# Side-chain swaps in a minibinder against Mini-ribonuclease 3

The target is Mini-ribonuclease 3 from Clostridia.

Target sequence: MAAGLNDYLNDRFGIEGKDIRTYSPLTLAYIGDAIFDVIIRSILVNKGNTAVNNLHKRASQVVKAQTQAAFVKVLMDDLTEEEADYYRRGRNSKPHTKAKNATTMDYLEATGFEAVIGFLYLTDNMDRACELVAKGIERLELDILK

Starting binder sequence: HNDDDERERERRRARRMLRRVYRDLYEAARDNGGIPAEEFRRLFEDFKRQQGLGDDYTEFDVDRLGKRFERHLEMIIEERFRQQQ

Backbone model:
């Protein structure tokens, strides 16, 4: 029986999971950052036989904050109500920060996106996380699956 | 060689990006969290050291540093507001 990675790690290392509602949005974005990176790098490694430097360049274009913000823009209408809530929690996790420039705006949007991915990972919904990533890749016409 | 020219252009872009990111994040930290310039510089340098960012970095390195440092700052600002309660 194949359990999800999150469940496997908890069992392997004797960790009792917590209620998902108790994770801060920044904690969700923290793990979502890593999970999204793993998804993208896994696709590139398995599709290509090119040099590591080229893999790094291609991965970097997809996982950077600006591209994650673009993911949100094309996926907004596809989020479930719960997913949209976690996006908003991540995007609004900085209640004392007003976005005054493109740098800060991209980081806020990226935090929202990564919070959704982190939420889906920690609740063992990786099929859904990958569905969203696949839709984003398609709608943004990213040259990652070629 | 073309590789050397490309790498030099990448370095210049990364340095410009880092300066913009530093300025933008400092202004946000000052305006949103009351963090003075000297404290911000110390926090930034400590975080940069923790992340292992050397002297030869790319725009991607800057993007990751900036995003992660911004999250670090938010935790600090939130903690300050909590302690003032």
């Amino acid at each position: 029986m194949a359990a999800g990675l999150n469940d496997y790690l908890n069992d392997r290392f004797g960790i009792e999971g917590k209620d998902i509602r108790t994770y801060s949005p920044l904690t969700l974005a923290y793990i979502g950052d890593a999970i999204f990176d793993v998804i993208i790098r896994s696709i590139l490694v398995n599709k290509g036989n090119t040099a590591v430097n080229n893999l790094h360049k291609r991965a970097s274009q997809v996982v950077k904050a600006q591209t994650q913000a673009a993911f949100v823009k094309v996926l907004m209408d596809d989020l479930t109500e719960e997913e949209a809530d976690y996006y908003r929690r991540g995007r609004n996790s900085k209640p004392h920060t007003k976005a005054k420039n493109a740098t800060t705006m991209d980081y806020l949007e990226a935090t929202g996106f990564e919070a959704v991915i982190g939420f889906l990972y920690l609740t063992d919904n990786m099929d859904r996380a990958c569905e969203l990533v696949a839709k984003g890749i398609e709608r943004l016409e990213l040259d990652i699956l070629k | 060689h073309n590789d050397d020219d490309e790498r030099e252009r990448e370095r210049r872009r990364a340095r410009r990006m880092l300066r913009r990111v530093y300025r933008d994040l400092y202004e946000a930290a000052r305006d949103n969290g009351g963090i003075p310039a000297e404290e911000f510089r110390r926090l930034f340098e400590d975080f940069k050291r923790q992340q292992g960012l050397g002297d030869d970095y790319t725009e991607f390195d800057v993007d990751r540093l900036g995003k992660r440092f911004e999250r670090h700052l938010e935790m600090i600002i939130e903690e300050r507001f909590r302690q003032q309660q």

All structures and binding outcomes here are computed predictions, and none has been checked by experiment.

## 1. F60M

Binder F60, on helix 3, rests against target H56, S60 and V63. Will F60M let the binder engage the target more strongly in the prediction?

Result: No, predicted binding is about as strong. Methionine keeps target H56 and S60 but loses V63, which suggests that a flexible hydrophobic chain can stand in for the ring. The starting design remains the current lead.

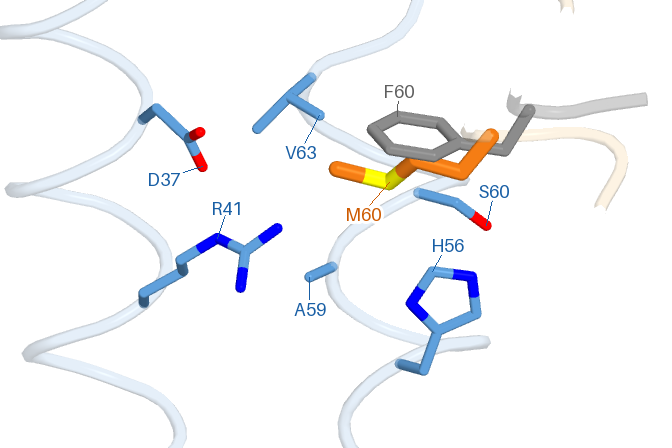
F60M beside target H56, S60 and V63, with the old side chain gray, the new one orange and target residues blue. Each close-up shows one of several predicted models, with close polar atoms joined by dashes; the discussion ignores those that don't recur across predictions.

## 2. K67S and F81R

On binder helix 3, K67 forms salt bridges with target D33 and E114 and lies against Y107, while binder F81 touches target H96. In what direction, if any, would K67S with F81R move predicted binding?

Result: Downward. The mutant has no reliable modelled placement on the target. Lost salt bridges are a plausible cause, but this pair cannot separate the two swaps. Neither is kept.

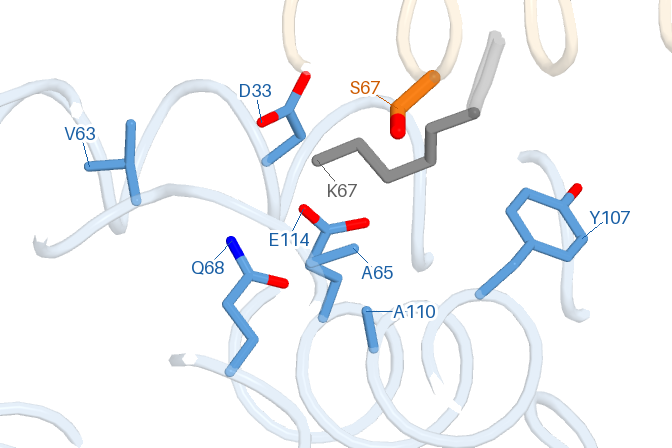
K67S with target D33, Y107 and E114.

## 3. A28Y

Binder A28, on helix 1, makes no lasting target contact. What is the net effect of A28Y on predicted binding?

Result: A net gain in predicted binding. Tyrosine reaches target K98, A99 and T104, probably filling space that alanine leaves empty. On helix 3, binder E70 trades target K94 for L108, and binder R71 settles against target L26 and T111. This mutant becomes the current lead.

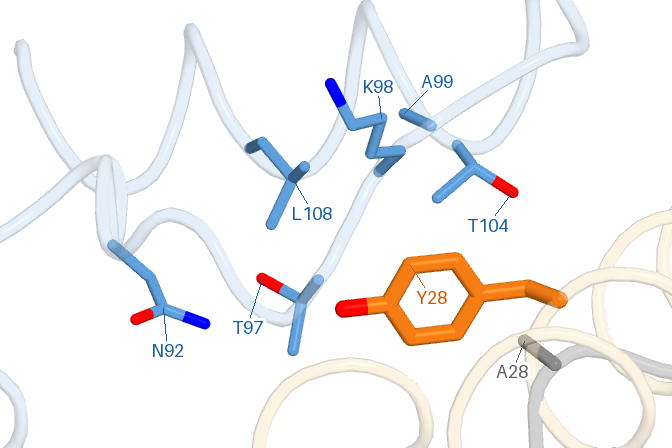
A28Y with target K98, A99 and T104.

## 4. F81R

Binder F81 lies against target H96 near the end of helix 3. Would F81R alone disrupt modelled binding?

Result: No, modelled binding looks undisturbed. Arginine keeps the contact and adds a hydrogen bond to target H96, while binder E78 exchanges its own bond to that histidine for a salt bridge with target K94. These changes may balance out, and they point to K67S as the likelier problem in mutant 2. The swap is not kept.

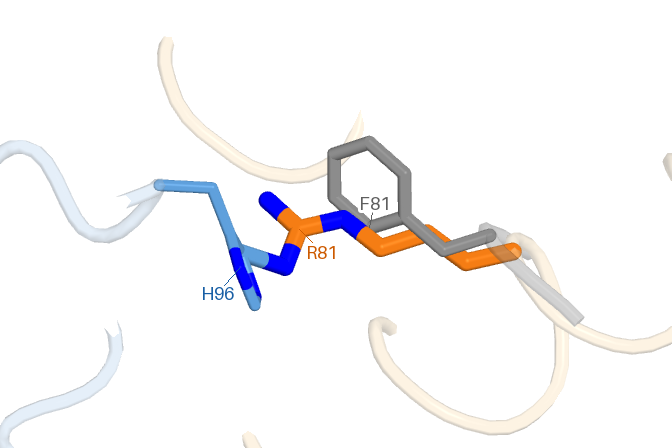
F81R beside target H96.

## 5. R71L

Binder R71, on helix 3, touches target L26, hydrogen-bonds to T111 and pairs with E114. Does R71L raise, lower or preserve predicted binding?

Result: It lowers predicted binding sharply, and no dependable bound arrangement emerges. Leucine can make neither the hydrogen bond nor the salt bridge, and this particular lead appears to rely on them. R71 stays.

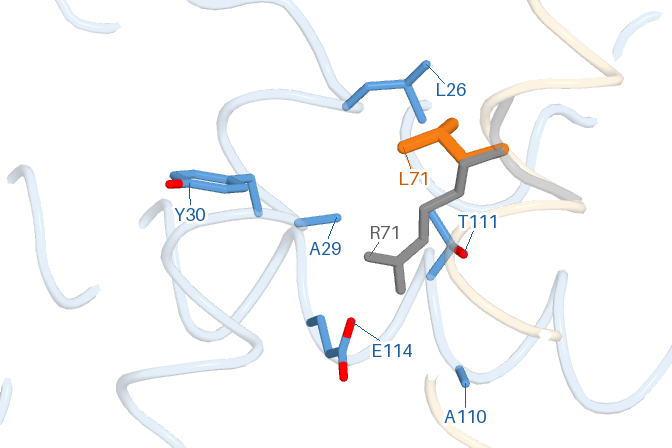
R71L laid onto the earlier design's pose, with target L26, T111 and E114.

## 6. R64P and G66D

On helix 3, binder R64 only grazes target D33 and D37, and binder G66 just brushes target Y107. Will R64P with G66D give stronger predicted engagement?

Result: No, predicted binding is far weaker, and the binder's placement is uncertain. Proline may distort the helix, and aspartate may crowd target Y107, but either swap or both could be responsible. Both are dropped.

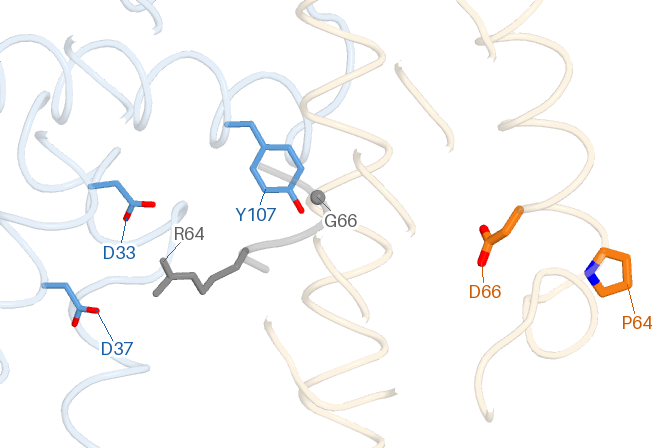
R64P and G66D with target D33, D37 and Y107.

## 7. R20P

Binder R20, on helix 1, makes only glancing contact with target T103. Which way, if at all, would R20P move computed binding?

Result: Computed binding moves downward. Proline has no stable target contact. Binder Y28 shifts from target K98 to T97, binder E70 leaves target L108, and binder E74 pairs with target K94. Since arginine contributes little directly, a disturbed helix is the likely cause. The current lead stands.

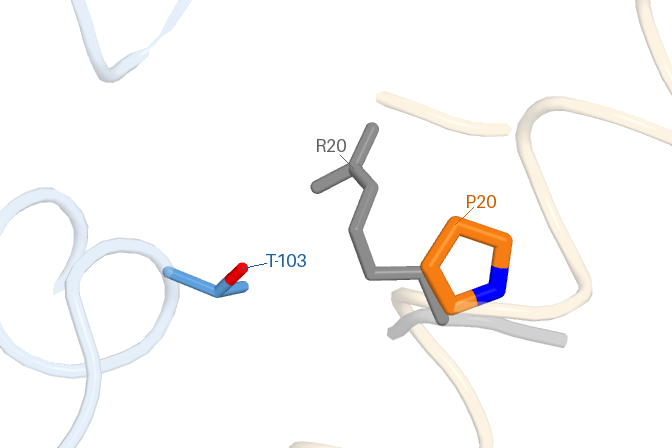
R20P near target T103.

## 8. G66S

Binder G66 sits on helix 3, just within reach of target Y107. What is the net effect of G66S on predicted binding?

Result: A large net loss in predicted binding. With no trustworthy pose, contacts cannot explain it. Both serine and aspartate appear in poor mutants, so there may be little room for a side chain here. Glycine stays.

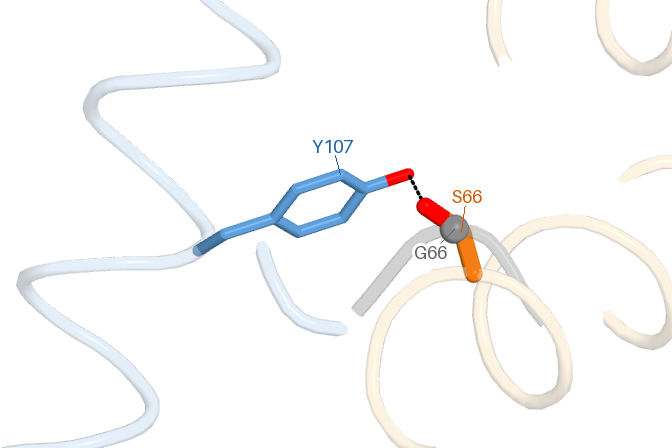
G66S beside target Y107.

## 9. N32E and E70L

Binder N32, on helix 1, touches target T97 and hydrogen-bonds to the backbone of K98. Binder E70, on helix 3, lies against target Y107 and L108. Would N32E with E70L disrupt predicted binding?

Result: No, the pair greatly enhances predicted binding. Binder L70 nestles against target T104, Y107 and L108, whereas binder E32 only skims target K94, T97 and K98. Binder Y28 loses target K98, and binder E78 and F81 lose target H96. Leucine plausibly suits this largely nonpolar patch better than a charged glutamate, although neither swap is tested alone. Both enter the current lead.

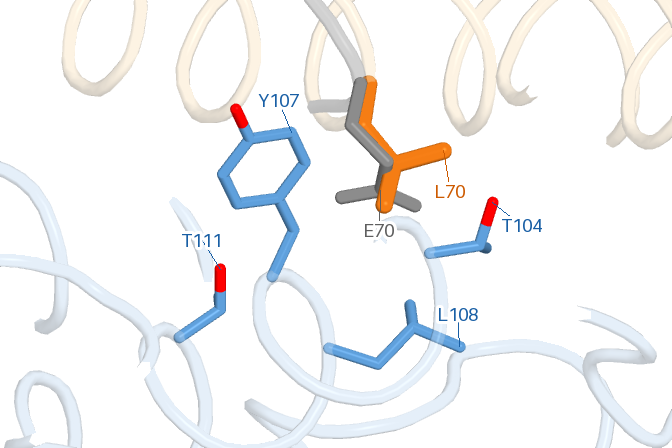
E70L with target T104, Y107 and L108.

## 10. F81N

Binder F81 now has no persistent contact with the target. Does F81N raise, lower or preserve modelled binding?

Result: It preserves modelled binding. Asparagine finds no steady partner either, so this end of helix 3 seems to lie outside the interface. The current lead is unchanged.

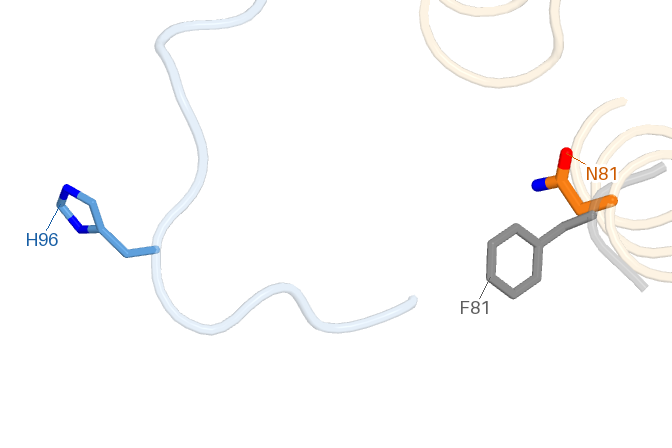
F81N with target H96.

## 11. E74M

Binder E74, one helical turn beyond L70, scarcely reaches target L108. Will E74M let the binder engage the target more strongly in the prediction?

Result: Yes, predicted binding is stronger. Methionine packs against target L26 and L108, probably extending the hydrophobic contact beside binder L70. Binder E27 also gains a hydrogen bond to target N101. E74M joins the current lead.

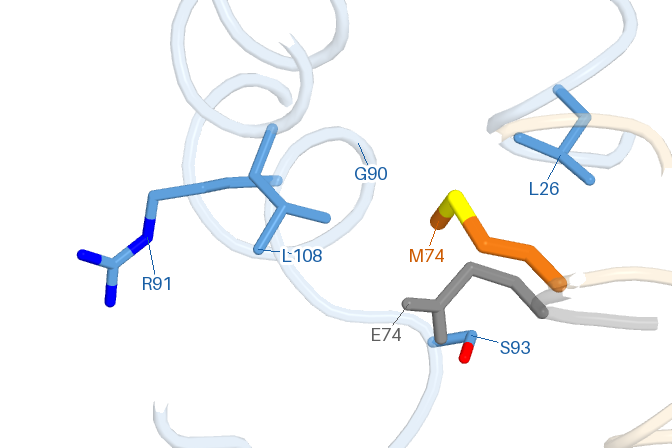
E74M with target L26 and L108.

## 12. R71L

In the current lead, binder R71 still touches target L26, hydrogen-bonds to T111 and pairs with E114. In what direction, if any, would R71L move predicted binding?

Result: In neither; predicted binding stays put. Leucine lies against target L26 and Y30, while binder M74, K67 and E32 gain packing with target T111, E114 and T97, respectively. The same swap is very costly in mutant 5, so the swaps adopted since then seem to make arginine's polar contacts dispensable. The current lead keeps R71.

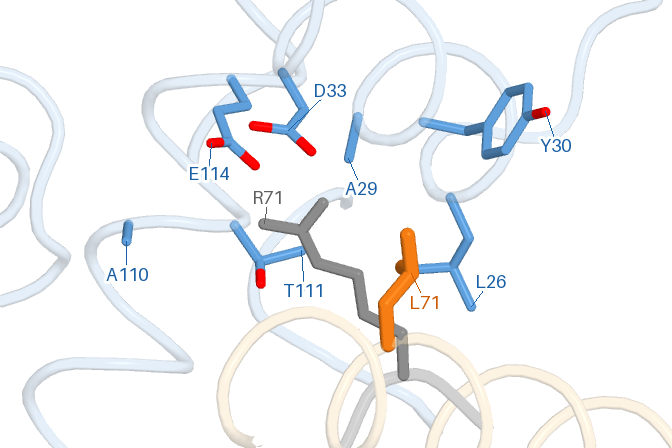
R71L with target L26, Y30, T111 and E114.

## 13. K67F and L70M

Binder K67 bridges target D33 and E114 and touches Y107, and binder L70 rests on target Y107 and L108. What is the net effect of K67F with L70M on computed binding?

Result: A net loss in computed binding. Phenylalanine contacts target A65, Y107, A110, T111 and E114, and methionine covers target T104, Y107 and L108. Binder R64 and R71 pair with target D33, but hydrogen bonds to target N101 and T111 disappear. The added packing may not repay lysine's lost salt bridges, though L70M could share the blame. Neither swap is kept.

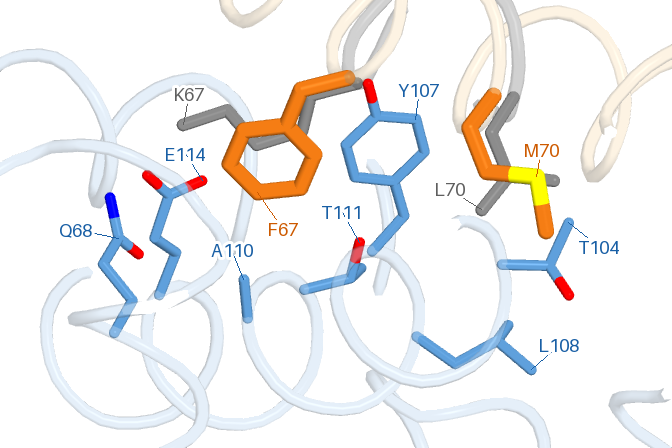
K67F and L70M with target Y107, L108, A110 and E114.

## 14. K67Y

Binder K67 again starts out paired with target D33 and E114, alongside Y107. Would K67Y alone disrupt predicted binding?

Result: Yes, predicted binding is severely disrupted. Tyrosine touches target Y107 and A110 and hydrogen-bonds to E114, but both of lysine's salt bridges are gone. Binder R71 picks up target D33, and the hydrogen bonds to target N101 and T111 are again lost. Together with the serine and phenylalanine mutants, this suggests that the acidic pair favors a positive charge here. Lysine stays.

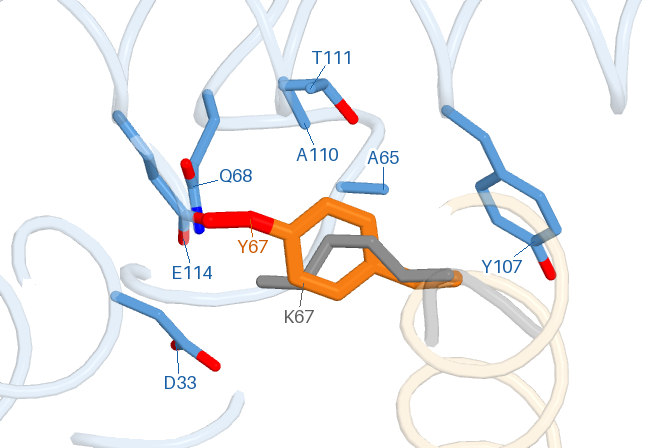
K67Y with target D33, Y107, A110 and E114.

## 15. V21H

Binder V21, on helix 1, lightly touches target T103 and Y107. Does V21H raise, lower or preserve predicted binding?

Result: It lowers predicted binding. Histidine meets target T103 and hydrogen-bonds to Y107. Binder K67 gains a hydrogen bond to target Q68, while binder E27 loses its bond to target N101. These contacts do not clearly explain the decline; a bulkier polar ring may simply fit less well. The swap is dropped.

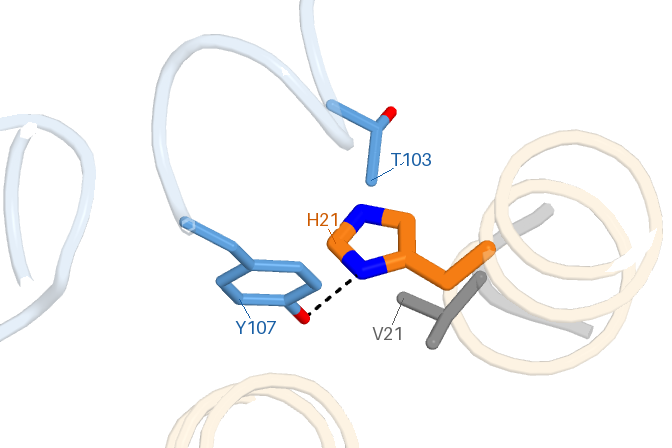
V21H with target T103 and Y107.

## 16. R20K and I77L

Binder R20, on helix 1, grazes target T103, and binder I77, on helix 3, grazes target K94. Will R20K with I77L strengthen predicted engagement?

Result: No, predicted binding is about as strong. Both new residues keep the same faint contacts, as might be expected of conservative swaps at the rim of the interface. Neither is adopted.

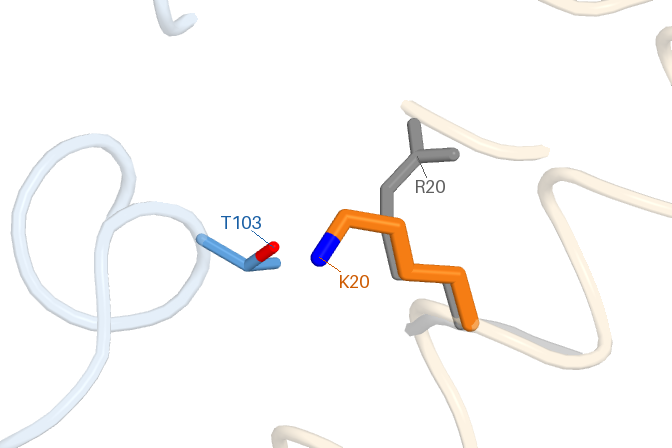
R20K near target T103.

## The best design and what the predictions favor

Mutant 11 ranks best overall. It carries A28Y, N32E, E70L and E74M, and its predicted binding is far better than that of the starting design, with a confidently modelled interface.

Final binder sequence: HNDDDERERERRRARRMLRRVYRDLYEYARDEGGIPAEEFRRLFEDFKRQQGLGDDYTEFDVDRLGKRFLRHLMMIIEERFRQQQ

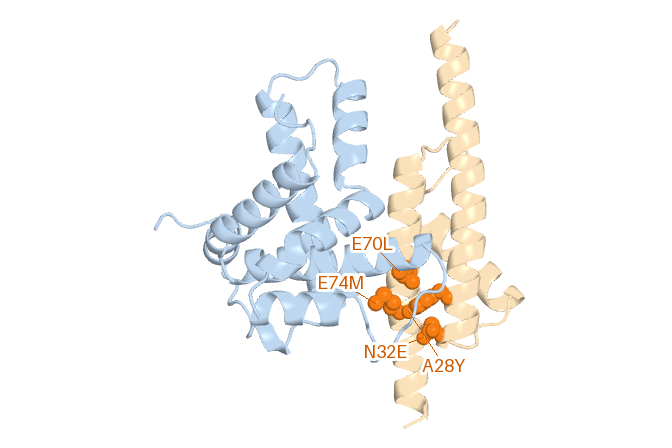
The whole final complex, with the target pale blue, the binder pale orange and side chains that differ from the start as orange spheres.

On binder helix 3, the predictions favor positive charge facing the target's acidic residues. Lysine at 67 pairs with target D33 and E114, and binder R68 also pairs with target D33. Further along, they favor hydrophobic side chains: leucine at 70 against target Y107 and L108, tested only together with N32E, and methionine at 74 against target L26 and L108. Binder position 71 accepts leucine with those swaps present, but strongly prefers arginine without them. At binder position 60, phenylalanine or methionine can cover target H56 and S60, while binder D63 hydrogen-bonds to the backbone of target A65.

On binder helix 1, the predictions favor tyrosine over alanine at 28, against target T104. Binder D24, E27 and D31 supply polar contacts to target T103, N101 and K100, and binder L25 meets target Y107, though none of these four is varied.

Binder positions 77 and 81 appear tolerant of the swaps tried. The predictions argue against proline within the binder's helices, a side chain in place of G66, histidine at 21, and giving up the charge at 67 for aromatic packing.